The target was an NlpC/P60 domain-containing protein from Rhodothermales, possibly a single domain of it: MLAQLEEQLRDAGEDWIGVPYRYGGTTRRGIDCSAFVQTFMRDHTGLDLTRTTATQVQEGEAIDKDELQPGDLVFFRRRGTRHVGVYLDDGEFIHASSSRGVTVSNLEEGYYQRHYWTARRVLDAPAVLMATNPRSRRAHDEEAESIGADESAPDGATRSAW

The starting design was a 73-residue minibinder: QKILFRMKVKAKDVDADADFYITERDGKKYLVIEVEADGKSMTLEFPYEKKKKYNKRYLKFLAKLLLGELLEQ

Predicted complex (target, then binder):
Amino acid sequence: MLAQLEEQLRDAGEDWIGVPYRYGGTTRRGIDCSAFVQTFMRDHTGLDLTRTTATQVQEGEAIDKDELQPGDLVFFRRRGTRHVGVYLDDGEFIHASSSRGVTVSNLEEGYYQRHYWTARRVLDAPAVLMATNPRSRRAHDEEAESIGADESAPDGATRSAW
Amino acid sequence: QKILFRMKVKAKDVDADADFYITERDGKKYLVIEVEADGKSMTLEFPYEKKKKYNKRYLKFLAKLLLGELLEQ
């Protein structure tokens, strides 16, 4: 399932490459790092993330660098500025770079290696059960509840030389 | 197990139904996604947290991933 997730995130990212960076930007005409992550994940996975790097770093579960999986958020910190991207695989992550716009970079690049801060897993970690059907789907009589989303307004994003 | 809802999903040009339901084990609830194609089925389950609300777009994304995985077998 991780290979399927990586493939989908990379395919979604192709249309974003080269979108320019803009401090506080929220559109494809100019976007900042946390707005890119918020918009990318919402548009391509349906996951609703908060607006700012400062709040995104509190989402999901903390993940060690050596346990990174596709869809994990990777965070960087330098002299009071913060940056965020979406991990793909093989050290690669997609992000809105302040100098290059939306691009794929690698955690092993010295700049990102030096300023690496933490990572958060925001997509659910599944347990997969495999079975061959001859069984038909069964109706169950257990009661069910609606699933809904809650919204919070983000504040402005940090700017950086990322 | 009561089906909460069903969606149609597509992966690799294959259409399938995805069923969503809740199971309970040891007092804990799990959200289950089940897809079926080509005489096979696959499920994905994860802890269901009442205070955490999932939207249908996200659940459809997970079901598509699961269908893609089933078809790779």
């Amino acid at each position: 399932m991780l290979a399927q997730l990586e493939e989908q995130l990379r395919d979604a990212g192709e249309d974003w490459i080269g979108v320019p960076y803009r401090y506080g930007g929220t559109t494809r005409r100019g976007i900042d790092c946390s707005a890119f992550v918020q918009t990318f994940m919402r548009d391509h996975t349906g996951l609703d993330l908060t607006r700012t790097t400062a709040t995104q770093v509190q989402e999901g579960e903390a993940i060690d660098k050596d346990e990174l999986q596709p869809g994990d958020l990777v965070f960087f910190r330098r002299r009071g500025t913060r940056h965020v991207g979406v991990y793909l695989d093989d050290g690669e992550f997609i992000h809105a770079s302040s100098s290059r716009g939306v691009t794929v970079s690698n955690l092993e690049e010295g700049y990102y290696q030096r300023h690496y801060w933490t990572a958060r897993r925001v997509l659910d970690a599944p347990a997969v059960l495999m079975a061959t059907n001859p069984r038909s789907r069964r109706a169950h009589d257990e009661e069910a509840e609606s699933i809904g989303a809650d919204e919070s307004a983000p504040d402005g994003a940090t700017r950086s030389a990322w | 197990q009561k089906i909460l809802f069903r969606m149609k999903v597509k992966a690799k040009d294959v259409d399938a139904d995805a069923d969503f339901y809740i199971t309970e084990r040891d007092g804990k609830k799990y959200l289950v996604i089940e897809v079926e194609a080509d005489g096979k089925s696959m499920t994905l389950e994860f802890p269901y947290e009442k205070k955490k609300k999932y939207n249908k777009r996200y659940l459809k994304f997970l079901a598509k991933l699961l269908l893609g995985e089933l078809l790779e077998q």

The binder's fourth strand paired with the target strand around L129 and A131. Its helix lay against target M1, Q4, L5 and Q8, the H44 to L47 stretch, and the loop carrying L123 and D124. Its N-terminus reached target H140 and D141. All structures and binding effects described here were computed, not measured. Each mutant was built on, and compared with, the best design so far, called the incumbent.

## Mutant 1

K64D was predicted to be neutral, and the starting design stayed the incumbent. Neither lysine nor aspartate at this helix position held a steady target contact, which probably explains why reversing the charge mattered so little.

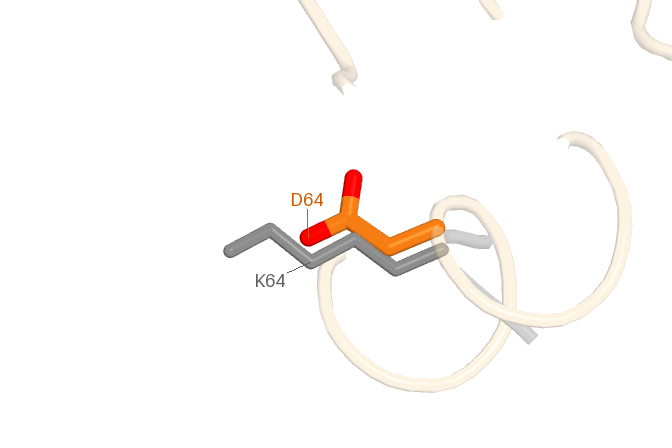
K64D, with no target residue near enough to draw; close-ups show old side chains in gray, new ones in orange and target residues in blue. Each close-up shows one of several predicted models, with close polar atoms joined by dashes; the description keeps to bonds found in a majority of the models.

## Mutant 2

With K2E, Y48E and L66Y, the modelled interaction got weaker, and the swaps were dropped. Binder K2, in the N-terminal loop, had rested against target H140 and D141; glutamate lost both, perhaps repelled by the acidic stretch there. Loop residue E48 made no lasting contact, while helix residue Y66 gained packing on target M1 and L129. The binder also sat differently, so no single swap could be blamed.

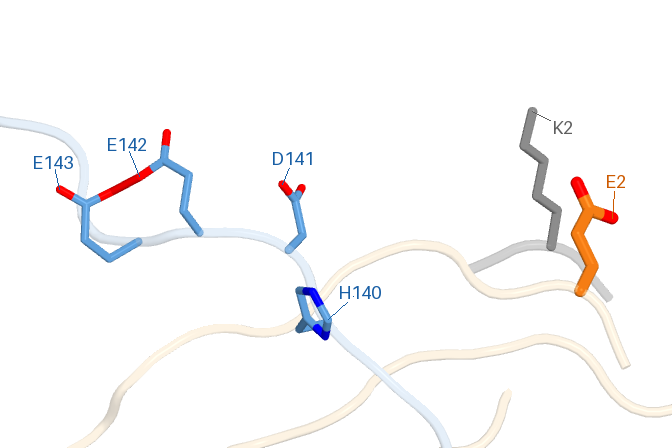
K2E beside target H140, D141, E142 and E143.

## Mutant 3

Q73V left the modelled interaction about as strong as before and was not kept. The binder's last residue lost its packing on target M130, and binder S41 lost its hydrogen bonds to target A131. Both contacts seemed dispensable.

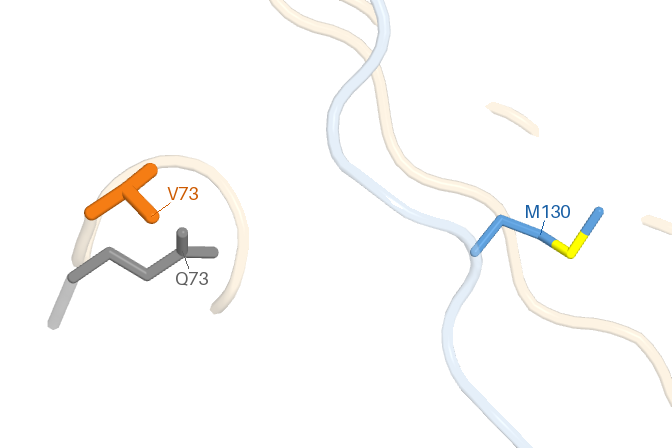
Q73V beside target M130.

## Mutant 4

L62Y made the modelled interaction much stronger and became the incumbent. Leucine at this helix position had only grazed target D124. Tyrosine packed against D124 and P126 and hydrogen-bonded to the D124 backbone. Its longer reach and polar tip probably suited a loop offering both a proline surface and exposed backbone. As the binder shifted, its K12 also formed a salt bridge with target E7, and its L44 met target V128.

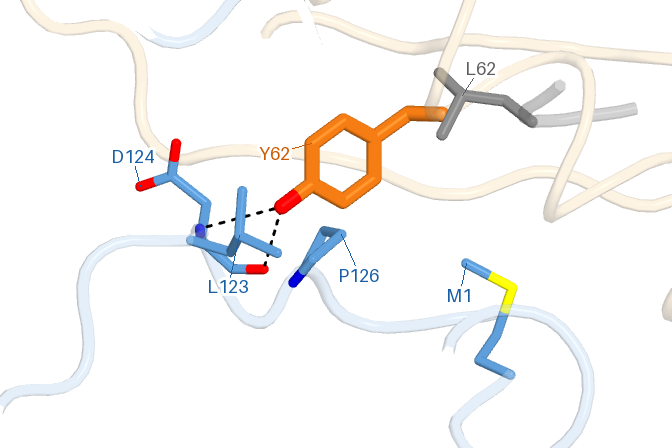
L62Y among target M1, L123, D124 and P126.

## Mutant 5

A16G, L31F, Y62L and G68A together were predicted to be strongly deleterious and were discarded. Strand positions 16 and 31 had no steady target contact before or after, and helix residue A68 gained packing on target Q4. Returning to leucine at 62 gave up the hydrogen bond to target D124 and the packing on P126. That was the likeliest cause, since the reverse swap alone had helped so much.

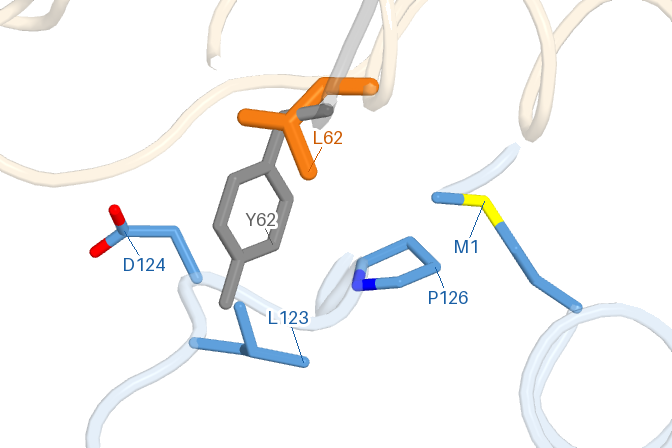
Y62L near target M1, L123, D124 and P126.

## Mutant 6

For M42A the prediction was neutral, so the incumbent stood. This fourth-strand methionine had covered target V128 and M130, whereas alanine reached only M130. Binder E69 also settled against M130, possibly compensating. A large side chain appeared unnecessary at 42.

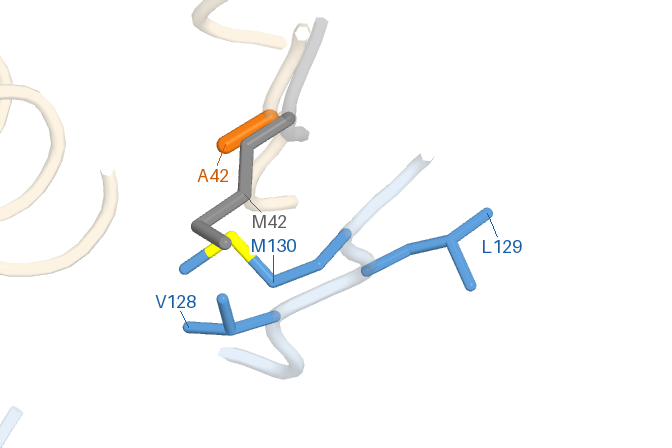
M42A against target V128, L129 and M130.

## Mutant 7

Combining I3E, R6Q and Y21R hardly changed the modelled interaction, and none was retained. Loop residue I3 had merely brushed target A157 and T158, and strand positions 6 and 21 had no steady partner in either form. There was apparently little to lose here.

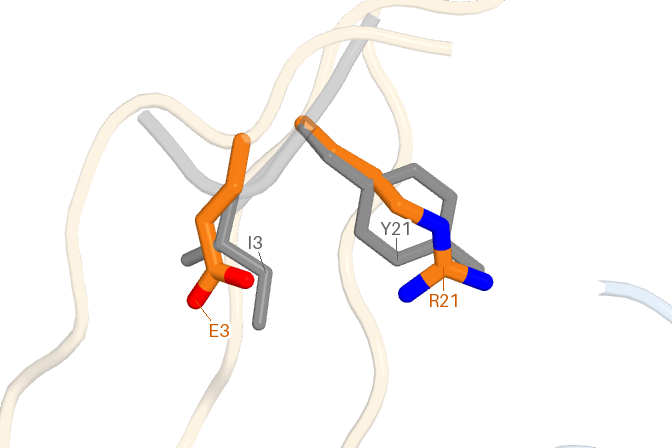
I3E and Y21R, with the old binder laid onto the new pose and no target residue near enough to draw.

## Mutant 8

The modelled interaction got much weaker with T43S, R57N and Y62L, which were dropped. Fourth-strand T43 had paired with the backbone of target L129, but serine only skimmed M130. Threonine generally favors strands more than serine does, which may have mattered. Helix residue N57 kept the packing on target G46 and removed a positive charge near target R42. Leucine at 62 again forfeited the hold on target D124 and P126, which could by itself account for the decline.

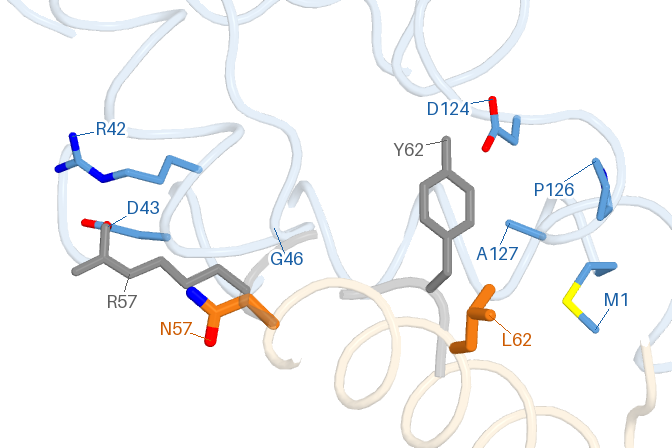
R57N and Y62L, with target R42, G46, D124 and P126 among the residues drawn.

## Mutant 9

E34K, E45Q and L66F were strongly deleterious in the prediction and were not carried forward. Third-strand position 34 lost only a faint contact with target H140. Fourth-strand Q45 preserved the backbone pairing with target A127 and the packing on L129, and helix residue F66 leaned on target V128. These local changes did not explain the drop. Elsewhere, binder M42 left target V128 and binder E69 left target M1, so the bulkier ring may have displaced its neighbors.

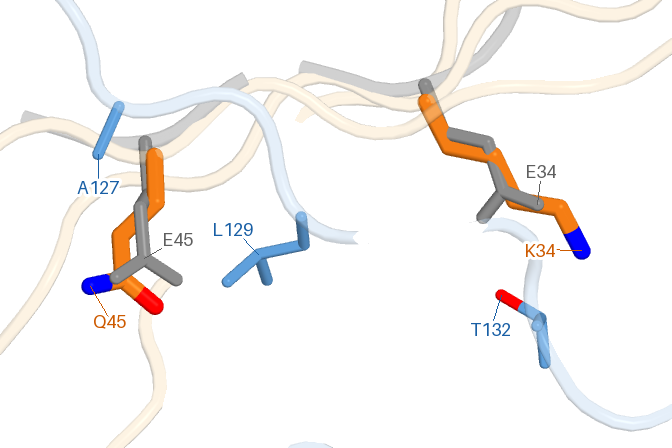
E45Q and E34K with target A127, L129 and T132, the old binder laid onto the new pose.

## Mutant 10

E34P, Y58V and F61N greatly weakened the modelled interaction and were rejected. No reliable binding arrangement emerged. In the incumbent's helix, Y58 had packed on target G46, L47, L123 and D124 and hydrogen-bonded to D124, while F61 had rested on target L5 and T45. Smaller side chains presumably could not fill those spaces, but proline at 34 might also have disrupted the binder's third strand.

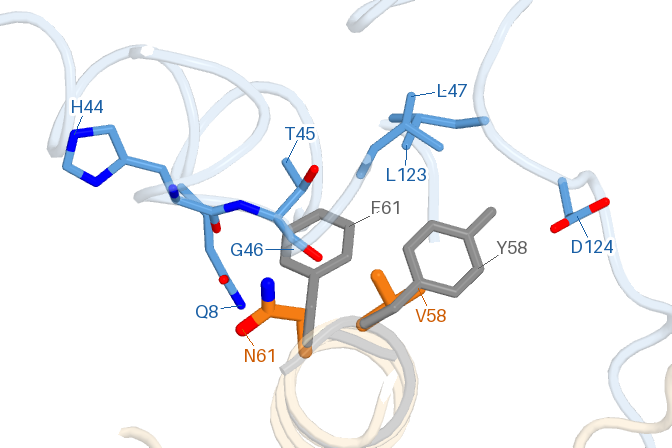
Y58V and F61N laid onto the earlier design's pose, near target T45, G46, L47, L123 and D124.

## Mutant 11

The set I3T, F5W, M7S and Q73S was predicted to be neutral and was not kept. Loop residue T3 picked up target H140, and first-strand W5 picked up target A144. Position 7 stayed out of contact, and terminal S73 let go of target M130. These peripheral gains and losses were either minor or offset one another.

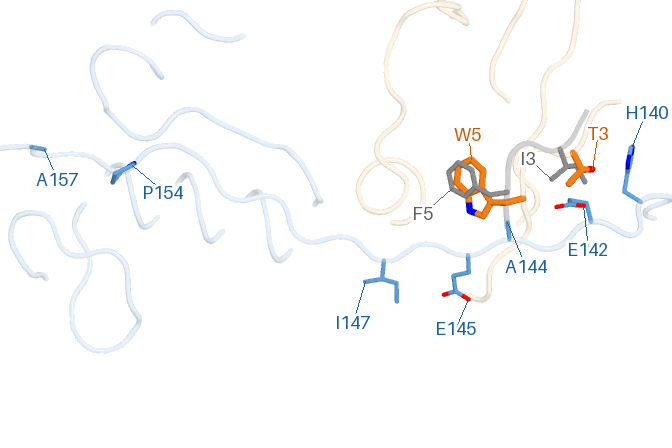
I3T and F5W, with target H140, E142 and A144 among the residues drawn.

## Mutant 12

F61H alone was predicted to be strongly deleterious, and the incumbent stayed. The model could no longer place the binder with confidence. Phenylalanine had extended from the helix onto target L5 and T45. Histidine is also a flat ring, but smaller and more polar, so this patch probably needed a hydrophobic one.

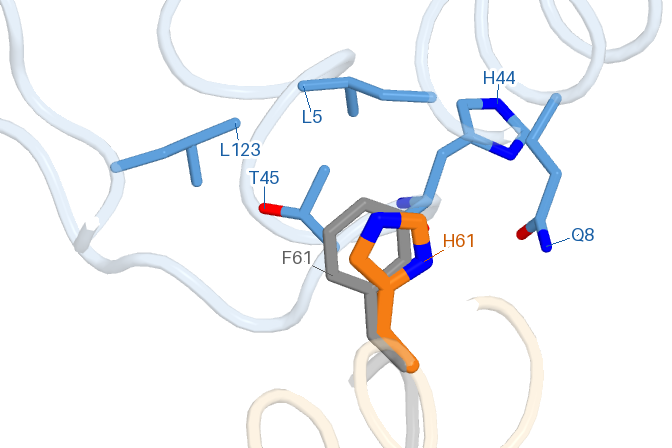
F61H laid onto the earlier design's pose, among target L5, Q8, H44, T45 and L123.

## Mutant 13

Under Q1D, T43V, F61H and Y62N, the modelled interaction became far weaker, and all were discarded. Again there was no dependable placement. Binder Q1 had scarcely reached target R135, whereas T43 had paired with target L129 and Y62 had held D124 and P126. Because F61H had been enough to do this alone, little could be learned about the other swaps.

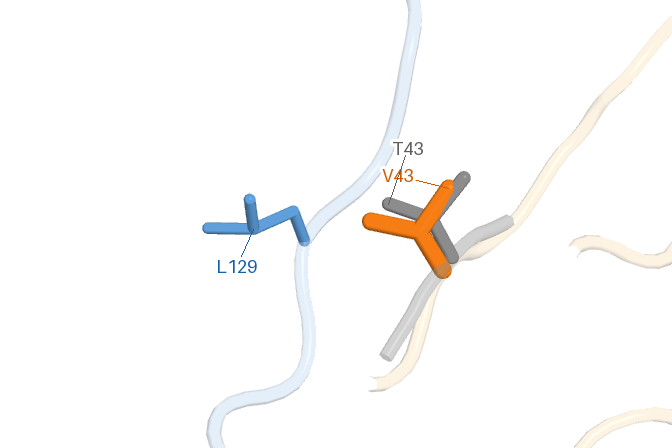
T43V laid onto the earlier design's pose, beside target L129.

## Mutant 14

Q73Y brought no real change in the modelled interaction and was set aside. Tyrosine lay against target M130, as glutamine had. With valine also tolerated, the binder's C-terminus seemed to contribute little.

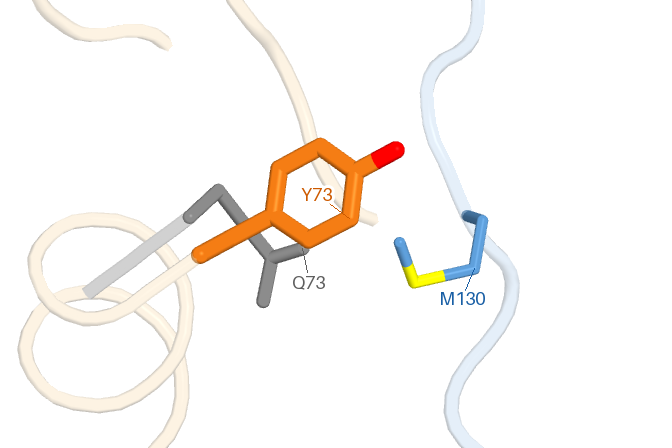
Q73Y beside target M130.

## Mutant 15

A neutral prediction followed R6H, D19H and Q73R, leaving the incumbent in place. First-strand H6 had no steady partner, second-strand H19 just brushed target R137, and R73 kept the terminal packing on target M130. The interface gained almost nothing new.

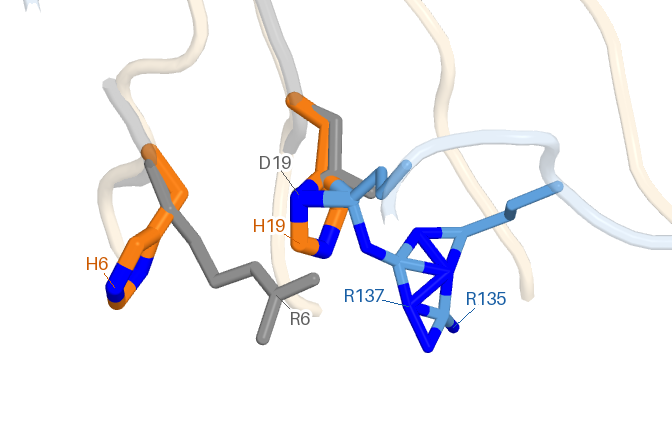
D19H and R6H near target R135 and R137, the old binder laid onto the new pose.

## Mutant 16

I3G, F5M and E45L were predicted to be deleterious and were dropped. Positions 3 and 5, at the start of the binder, ended up without steady target contacts but had had little before. Fourth-strand L45 hydrogen-bonded through its backbone to target A127 and V128, while binder T43 lost its pairing with target L129. The strand pairing had been rearranged, but which swap cost the most was unclear.

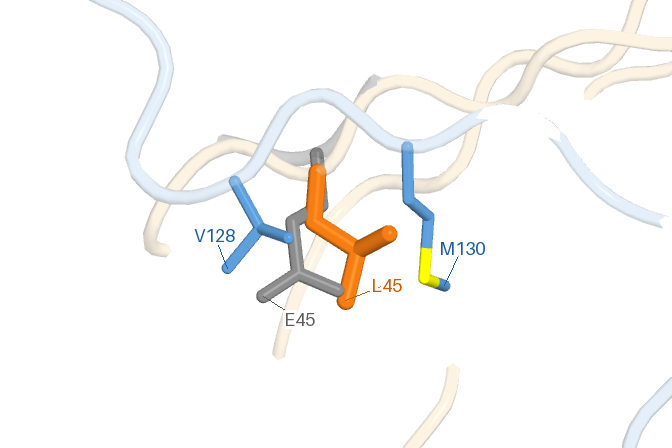
E45L with target V128 and M130, the old binder laid onto the new pose.

## Mutant 17

With E34R, L44M, E45L and F46L, the modelled interaction got stronger, and this mutant became the incumbent. In the fourth strand, L44 had touched target P126 and V128; methionine spanned M1, P126 and L129. L45 traded the glutamate's packing on target L129 for V128 and bonded to the backbones of A127 and V128. L46 kept target P126 but released D124. Third-strand R34 lay against target R135 despite their like charges.

Flexible nonpolar side chains plausibly fitted this hydrophobic target strand well. However, E45L had also appeared in a mutant predicted to be weaker, so the credit belonged to the combination.

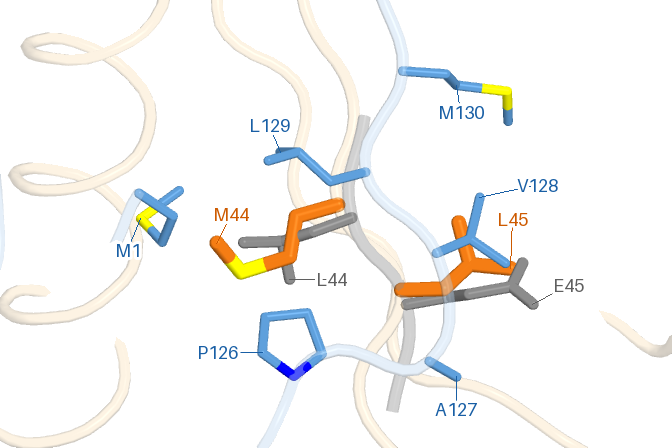
L44M and E45L along target P126 to M130, with target M1 nearby.

## Mutant 18

D19L, Y54L and R57P were predicted to be beneficial and gave a new incumbent. The swapped residues themselves lost contacts. Second-strand position 19 gave up a hydrogen bond to target H140, and loop position 54 left target W162 to graze A153 to D155. Helix position 57 lost its hydrogen bond to the backbone of target R42 and its packing on G46, but also shed a positive charge near R42.

Relief of that repulsion may have helped, although it had not rescued the mutant containing R57N. Proline can also suit a helix's first turn. As the binder shifted, its E36 bonded to the backbone of target R135, P47 met target A127 and N55 packed on target G46, while Y58 lost part of its hold. No swap was isolated.

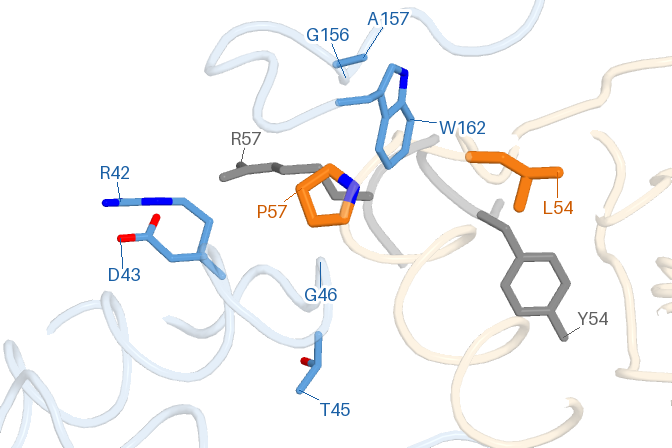
R57P and Y54L, with target R42, G46 and W162 among the residues drawn.

## The final design

The best design overall was mutant 18, carrying D19L, E34R, L44M, E45L, F46L, Y54L, R57P and L62Y: QKILFRMKVKAKDVDADALFYITERDGKKYLVIRVEADGKSMTMLLPYEKKKKLNKPYLKFYAKLLLGELLEQ

Its interface was predicted with confidence, and its modelled interaction was much stronger than the starting design's.

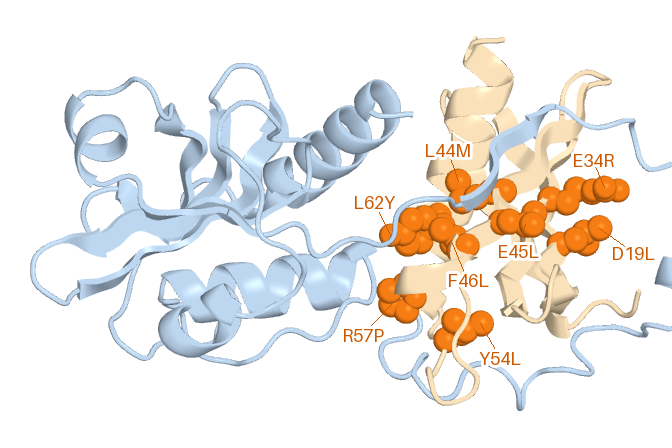
The final complex, with the target in pale blue, the binder in pale orange and side chains that differ from the start as orange spheres.

## What the target wants

The predictions most clearly favored two aromatic residues on the binder's helix: a hydrophobic F61 against target L5 and T45, and Y62 bonding to the backbone of target D124. Y58 also held D124, though it was never tested alone. L65 and E69, never swapped, covered the target's N-terminus.

The other main element was the binder's fourth strand, paired with target A127 to T132. Here the predictions favored M44, L45 and L46 as a nonpolar group against target P126, V128 and L129. Around the edge, binder K12, E36, K52 and K53 formed modelled salt bridges with target E7, R135, D124 and D155, respectively. Positions 42, 64 and 73 tolerated the swaps tried.

The predictions argued against a polar residue at 61 and against giving up tyrosine at 62. More tentatively, since these came only in combinations, they disfavored aromatic residues at 66 and changes that loosened the strand pairing around T43.